The target was GTP pyrophosphokinase from Sarumanvirus.

Target sequence: MKIILDAIAFANEKHAGQVRRGSGDPYITHTLAVSYIVAAYKKSKKLPELLVAAILHDILEDTDTTFEELVARFGPLVASLVLELTNDEVQIKVLGKLAYQQNKVRGLSSYGLVLKLADRLHNVSDQPTLKMISDTEDLMATLVRQRKLSKTHKALVAAILKECQAQKDRICGVTHSVMTQHLTQR

Starting nanobody, numbered sequentially along the chain: QVQLVESGGGLVQAGGSLRLSCTASGYNFIVLYMAWYRQAPGKERELVAAISLSGRTDYADSVKGRFTISRDNTKNTVSLQMDSLKPEDTAVYYCNAEVFSLDSAEYEVFWGQGTQVTVSS

This is the structural model for those sequences.
């Protein structure tokens, strides 16, 4: 779809020179990875718009792009989803990051939550800290306890929790029994 | 299917200590929260303490400073260290686990069968 290719080109231009913390890879690799995760988990007539929103999910936060520009270029659904995913730094300062994120995931639209979970899955798979892992576990626990979830949401939560466990095992050196049990059960 | 196995209850004199333990066993699951509830004769079941997967804790006001909840995530075991026990702590103590099944991608809640704690004056 042309709208997806246009989004990739736009993101590549706007994120030019930005890199991932840790790996140093171009930032666009993160947004593309998030779009691939969305494509792997979500079936929808709006999938093109969801993929565009995934590619652009940090554009308001990390670039000079405006909400009005997103509406004009990619339409109101994409712009609205990107806005949902953009952090409110004032509220983060007031609440702390974990509490802020817990409040956010309770209130995101169904599509917004798919995008948020896909973003989280990539982040915990890509050189996470122990703090990011523990915060992610708390976030997933809040989500499953306090909100009705779609089949796609539940699948992403499962993937995130599996990844958190694998990453803790790698960092803490407890891999053989958990990895063997997981493999023999699949 | 997740099963909860409790241990550590018993009879103790006031001022004494007990340590309760609960282990969640089963296939391909993550324990998101573990908690202890208690129910005294003629009273409703009440939360005593809870601990999240990341280690955040919550305590009933009546036990703060006396009870300590902890968990070992590699064994899926939660423990409740109960110090400075009082006769009013006498109750059946129930382990509770909030679990996410990785196979079904479902959230479920499980209860232990309970263990008696009796604090004599």
């Amino acid at each position: 779809m042309k709208i997806i290719l246009d989004a990739i080109a736009f993101a590549n231009e706007k994120h030019a020179g930005q890199v991932r913390r840790g790996s140093g890879d171009p930032y666009i690799t993160h947004t593309l990875a998030v779009s691939y995760i969305v494509a792997a988990y979500k079936k929808s007539k709006k999938l093109p718009e969801l993929l565009v929103a995934a590619i652009l999910h940090d554009i308001l936060e990390d670039t000079d792009t405006t909400f009005e520009e997103l509406v004009a270029r990619f339409g109101p659904l994409v712009a609205s989803l990107v806005l949902e995913l953009t952090n409110d730094e004032v509220q983060i300062k007031v609440l702390g990051k974990l509490a802020y994120q817990q409040n956010k995931v309770r209130g995101l639209s169904s599509y917004g939550l798919v995008l948020k979970l896909a973003d989280r899955l990539h982040n915990v798979s890509d050189q996470p800290t122990l703090k990011m892992i523990s915060d992610t576990e708390d976030l997933m626990a809040t989500l499953v306890r306090q909100r009705k979830l779609s089949k796609t949401h539940k699948a992403l939560v499962a993937a995130i929790l599996k990844e958190c466990q694998a990453q803790k095992d790698r960092i803490c050196g407890v891999t053989h029994s958990v990895m063997t049990q997981h493999l023999t059960q699949r | 299917q997740v099963q909860l196995v409790e241990s550590g209850g018993g009879l103790v004199q006031a001022g004494g200590s007990l340590r309760l333990s609960c282990t969640a066993s089963g296939y391909n699951f993550i324990v998101l929260y573990m908690a202890w509830y208690r129910q005294a004769p003629g009273k409703e079941r009440e939360l005593v303490a809870a601990i999240s997967l990341s280690g955040r804790t919550d305590y009933a006001d009546s036990v703060k400073g006396r009870f300590t909840i902890s968990r070992d995530n590699t064994k899926n075991t939660v423990s409740l260290q109960m110090d400075s026990l009082k006769p009013e702590d006498t109750a059946v103590y129930y382990c509770n686990a909030e679990v996410f099944s990785l196979d079904s991608a479902e959230y479920e809640v499980f209860w232990g069968q309970g263990t008696q704690v009796t604090v004599s004056s």

All structures and outcomes here are a model's predictions, plausible but untested by experiment.

The first candidate, with Y33→S in the binder's CDR1 and S54→G in CDR2, was predicted to bind far more weakly than the starting design. Y33 had rested against the target's A141 and R145, while S54 touched target S134 and hydrogen-bonded to D138. With the ring and that hydroxyl gone, the model could not place the nanobody reliably.

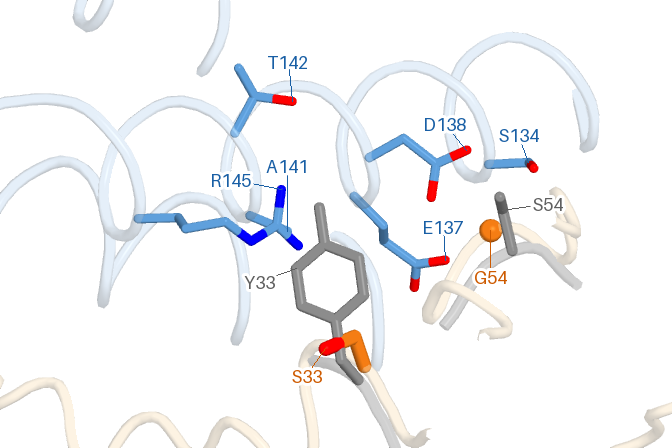
Binder Y33→S and S54→G near target S134, D138, A141 and R145, with old side chains gray, new ones orange and target residues blue. The close-ups each come from a single predicted structure, whose polar contacts are dashed; the text follows the consensus of the predictions, so the two can differ.

Pairing T57→I in CDR2 with F100→Y in CDR3 was predicted to stabilize the complex. Y100 kept the phenylalanine's contacts with the target's nonpolar V144, V157, A158 and L161, and added a hydrogen bond to the backbone of target K154. That bond was a plausible source of the gain, since position 57 made no lasting contact either way. Elsewhere, binder Y33 gained a hydrogen bond to target R145, and binder S52 lost one to target D138. This became the working design.

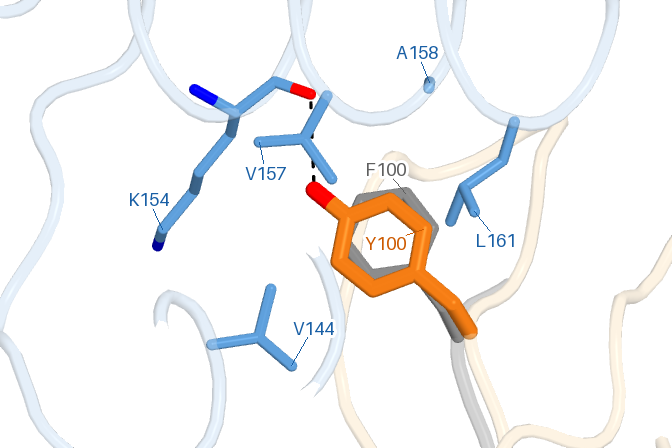
Binder F100→Y among target V144, K154, V157, A158 and L161.

I30→P in CDR1 and S52→G in CDR2 were together predicted to destabilize the complex severely. I30 had only grazed target L161 and Q165, and S52 target D138, yet no dependable binding arrangement emerged. Proline restricts a backbone and glycine loosens it, so altered loop shapes may have been responsible.

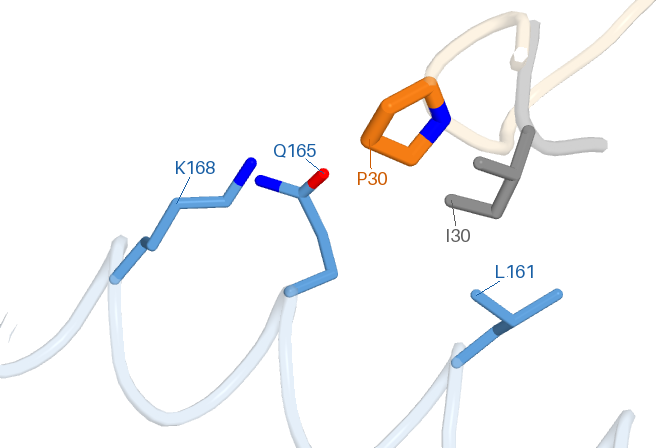
Binder I30→P, overlaid on the earlier pose, near target L161, Q165 and K168.

A candidate carrying Y33→V and S54→G was predicted to bind much more weakly, and its position on the target was uncertain. Valine lacks the reach and hydroxyl that Y33 had used at target R145, and glycine again removed the side chain bonded to target D138. The recurrence of S54→G made it a suspect, though not a proven cause.

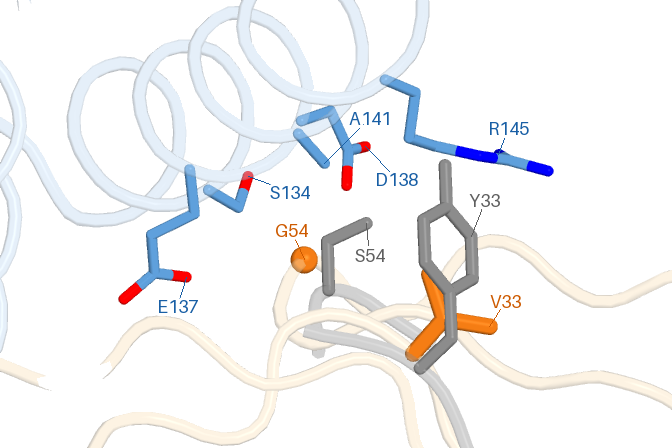
Binder Y33→V and S54→G beside target S134, D138, A141 and R145.

With D103→A and A105→P in CDR3, the nanobody was predicted to bind more tightly. A105 had touched only target K154, whereas proline also reached A155 and A158. Its compact ring may have both covered this helical surface and steadied the loop. Position 103 had no persistent contact before or after. Both mutations joined the working design.

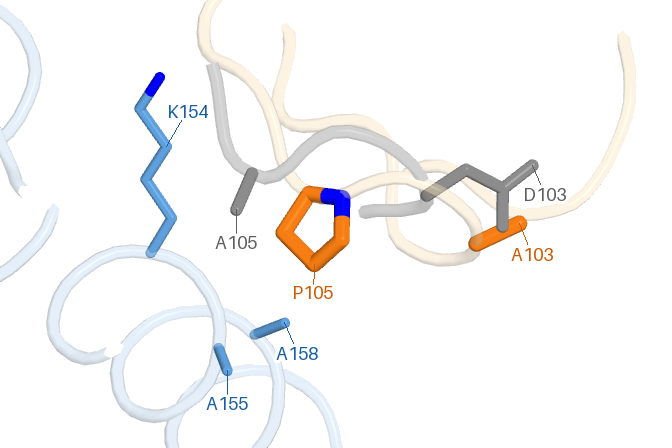
Binder D103→A and A105→P with target K154, A155 and A158.

Making Y100→W and Y107→V in CDR3 was predicted to destabilize the complex greatly. V107 still met target V144 and R145, as the tyrosine had, but W100 lost target L161 and the backbone bond to K154. The nanobody shifted, perhaps to accommodate the larger ring, and binder L32 and Y33 gave up packing contacts. New contacts from binder I30 and N73 did not compensate.

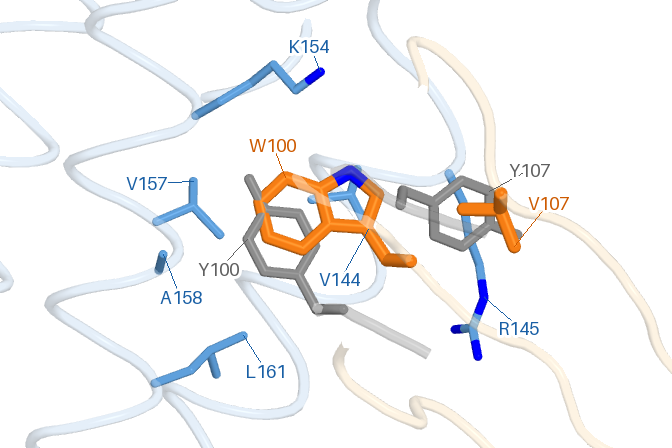
Binder Y100→W and Y107→V against target V144, R145, K154, V157, A158 and L161.

The combination of I30→V in CDR1 and S104→L in CDR3 left predicted binding about the same. Valine still brushed target L161, though no longer Q165, and neither residue at 104 settled against the target. Such peripheral positions apparently tolerated these swaps, which were not kept.

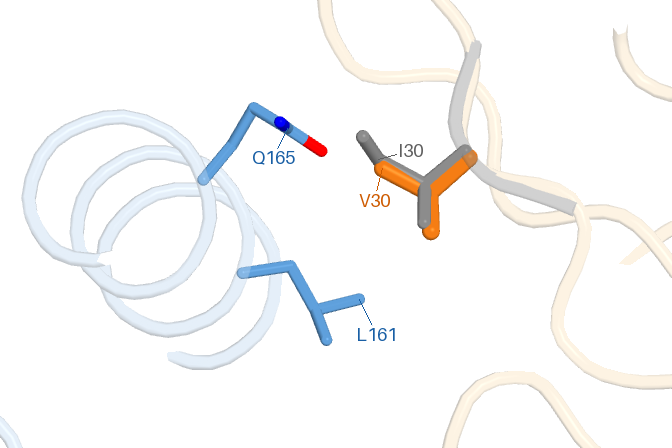
Binder I30→V near target L161 and Q165.

Next came L102→S and P105→L in CDR3, predicted to bind far more weakly. L102 had lain against target A158 and K162, but the small, polar serine made no lasting contact. L105 retained target K154 and A155 while losing A158, and the nanobody moved. Losing nonpolar cover over A158 from both positions probably hurt.

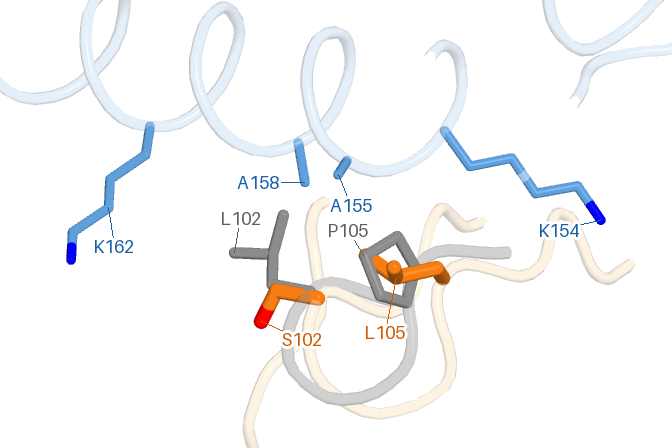
Binder L102→S and P105→L beside target K154, A155, A158 and K162.

A large predicted destabilization followed L32→T in CDR1 and E98→L in CDR3. L32 had packed against target A141 and L161, and E98 had formed a salt bridge with target R145. Threonine offers less nonpolar surface and leucine no charge, so either change could explain why the model found no convincing fit.

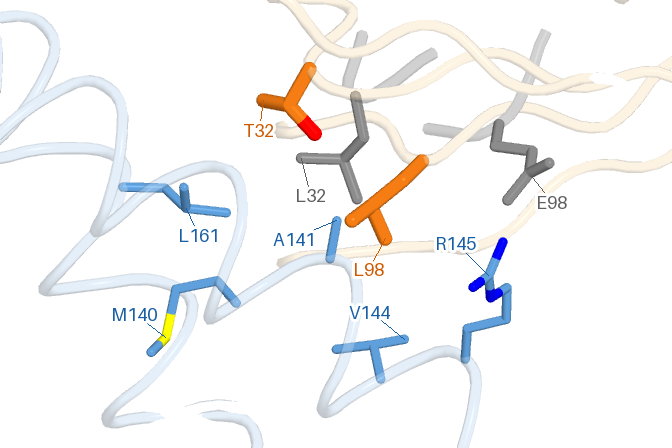
Binder L32→T and E98→L near target A141, R145 and L161.

When L32→T was paired with S54→D in CDR2, the candidate was predicted to bind much more weakly and could not be placed with confidence. Besides shortening the leucine, it put a negative charge where serine had bonded to target D138, with E137 nearby. Repulsion was a likely contributor.

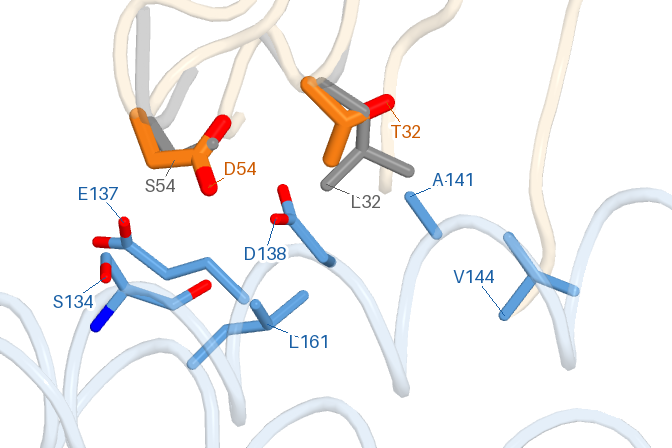
Binder L32→T and S54→D, overlaid on the earlier pose, near target E137, D138, A141 and L161.

Y100→M and E106→W, both in CDR3, were predicted to destabilize the complex substantially. Methionine kept target V157 and A158 but lost V144, L161 and the backbone hydrogen bond. Tryptophan still touched target K154 but could not replace the glutamate's salt bridge. The nanobody shifted, suggesting that nonpolar bulk alone was a poor substitute for these polar links.

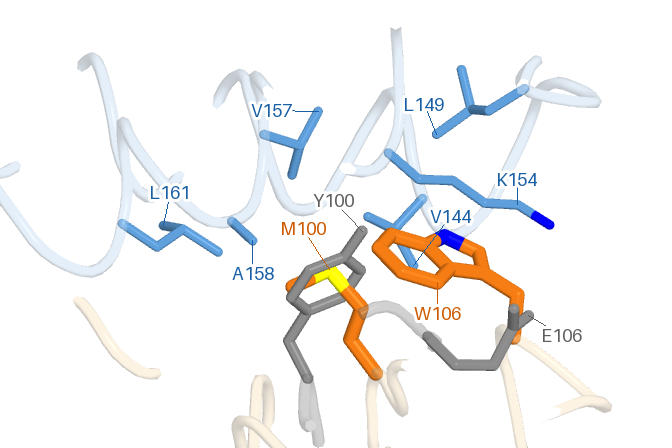
Binder Y100→M and E106→W among target V144, K154, V157, A158 and L161.

The candidate with Y27→D in CDR1 and L53→N in CDR2 was predicted to bind more weakly. Aspartate lost the tyrosine's contact with target H182, and asparagine exchanged the leucine's packing on target E137 for a hydrogen bond. Binder L102 and P105 also lost some contact. An exposed hydrogen bond competes with water, so it may not have repaid the lost packing.

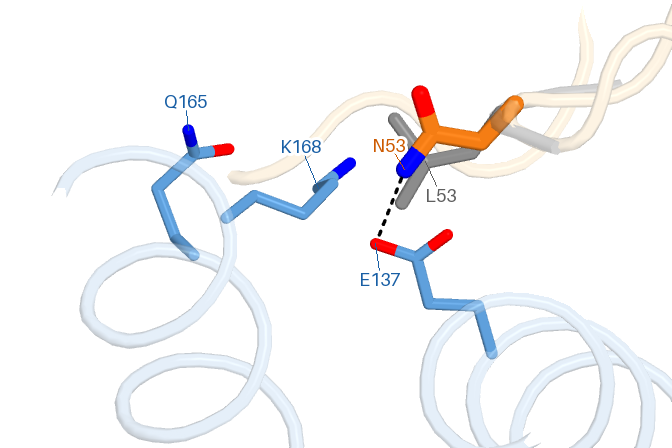
Binder L53→N with target E137, Q165 and K168.

Introducing F29→I in CDR1 and E108→Y in CDR3 was predicted to tighten binding. Neither position touched the target consistently, before or after, so the contacts did not explain the gain. Both mutations were carried into the working design.

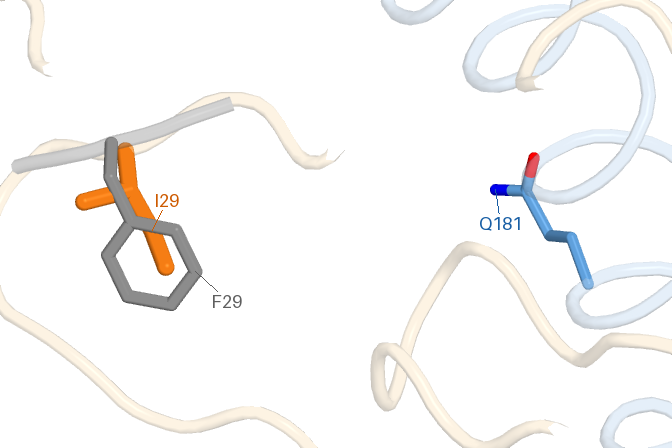
Binder F29→I with target Q181.

I30→V and Y33→R in CDR1 were predicted to leave the complex about as stable as before. V30 again brushed target L161, while arginine replaced the ring on target A141 and R145 with a positive charge close to R145. Its long side chain may have offset the repulsion, though the contacts did not show how. The working design stayed unchanged.

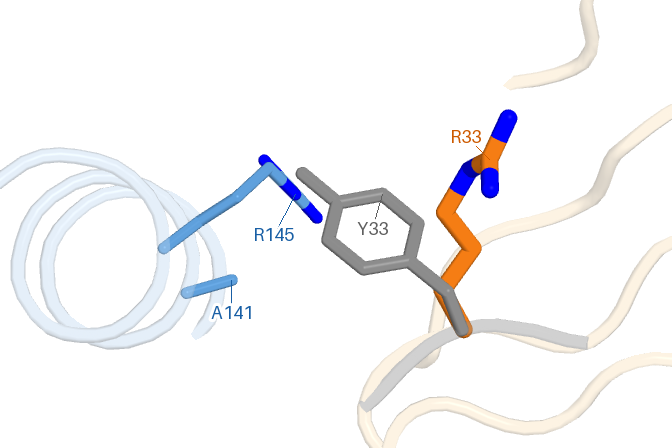
Binder Y33→R beside target A141 and R145.

With P105→H and Y107→W in CDR3, predicted binding was far weaker and no reliable arrangement was found. P105 had fitted against target K154 and A158, and Y107 against target V144 and R145. Both replacements were larger and may have crowded these surfaces, while histidine also gave up proline's backbone restraint.

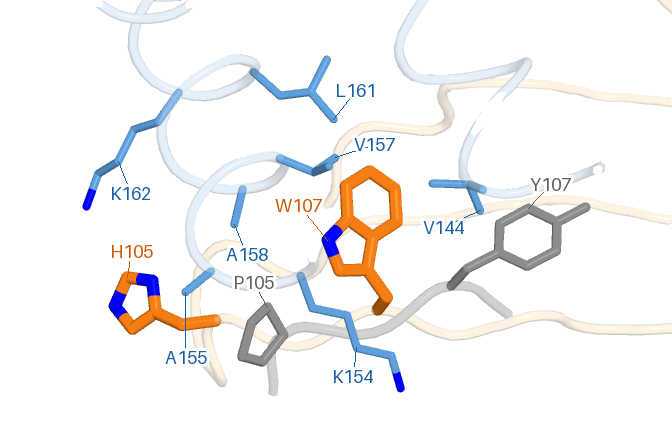
Binder P105→H and Y107→W near target V144, K154, A155 and A158.

Combining L53→I in CDR2 with Y100→H in CDR3 was predicted to destabilize the complex sharply, leaving its geometry uncertain. Isoleucine moved the branch point of the side chain that had lain on target E137. Histidine, shorter and more polar than tyrosine, seemed the likelier problem, being ill suited to covering the nonpolar patch while reaching target K154's backbone.

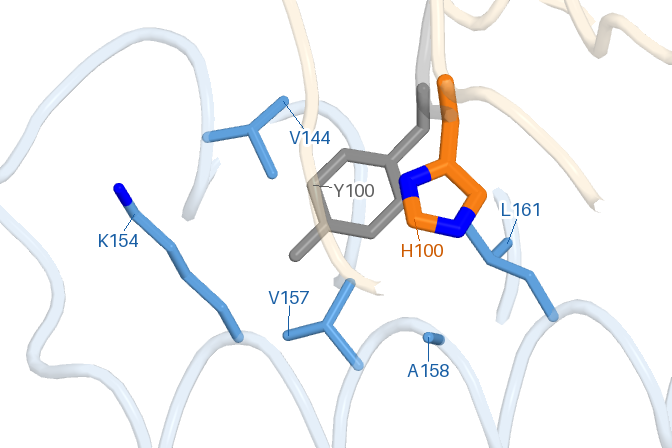
Binder Y100→H among target V144, K154, V157, A158 and L161.

Y100→R and L102→F in CDR3 yielded a candidate predicted to bind far more weakly, with no trustworthy placement. Arginine brought a charge to the nonpolar patch that tyrosine had covered, close to target K154. Phenylalanine may also have been too bulky where leucine had met target A158.

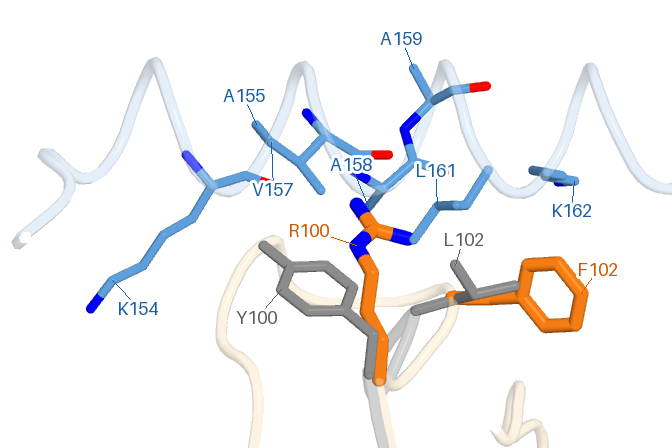
Binder Y100→R and L102→F, overlaid on the earlier pose, near target K154, V157, A158, L161 and K162.

The best design overall carried F29→I, T57→I, F100→Y, D103→A, A105→P and E108→Y. It was predicted to bind far more tightly than the starting nanobody, with a confidently modelled interface.

Final sequence: QVQLVESGGGLVQAGGSLRLSCTASGYNIIVLYMAWYRQAPGKERELVAAISLSGRIDYADSVKGRFTISRDNTKNTVSLQMDSLKPEDTAVYYCNAEVYSLASPEYYVFWGQGTQVTVSS

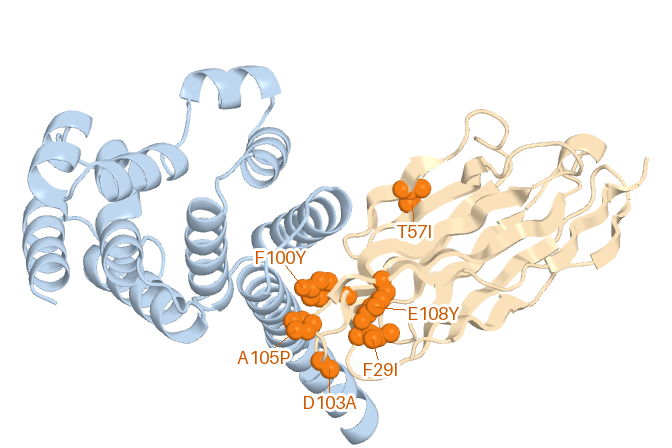
The whole final complex, with the target pale blue, the binder pale orange and side chains that differ from the start as orange spheres.

Against this target, the predictions favor a binder that covers the helical patch of V144, V157, A158 and L161 and pairs with the charged residues around it. Tyrosine at binder position 100 suited that patch best, combining a flat ring with a hydrogen bond to target K154's backbone. Around it, the favored binder residues were L32 on target A141 and L161, L102 and a compact P105 on target A158, and Y107 on target V144 and R145.

At the rim, the predictions favor acidic side chains at binder 98 and 106 for target R145 and K154, leucine at 53 against target E137, and a small, neutral hydrogen-bonding residue at 54 for target D138. Binder position 33 appeared to suit a large side chain, either tyrosine or arginine.

The changes to avoid, by these predictions, are shrinking the nonpolar contacts, adding bulk at binder 105 or 107, replacing Y100, removing the salt bridges, placing an acid beside target D138, and putting proline at binder 30 or glycine at 52 or 54. Because every mutation was tested with a partner, these individual preferences remain inferences.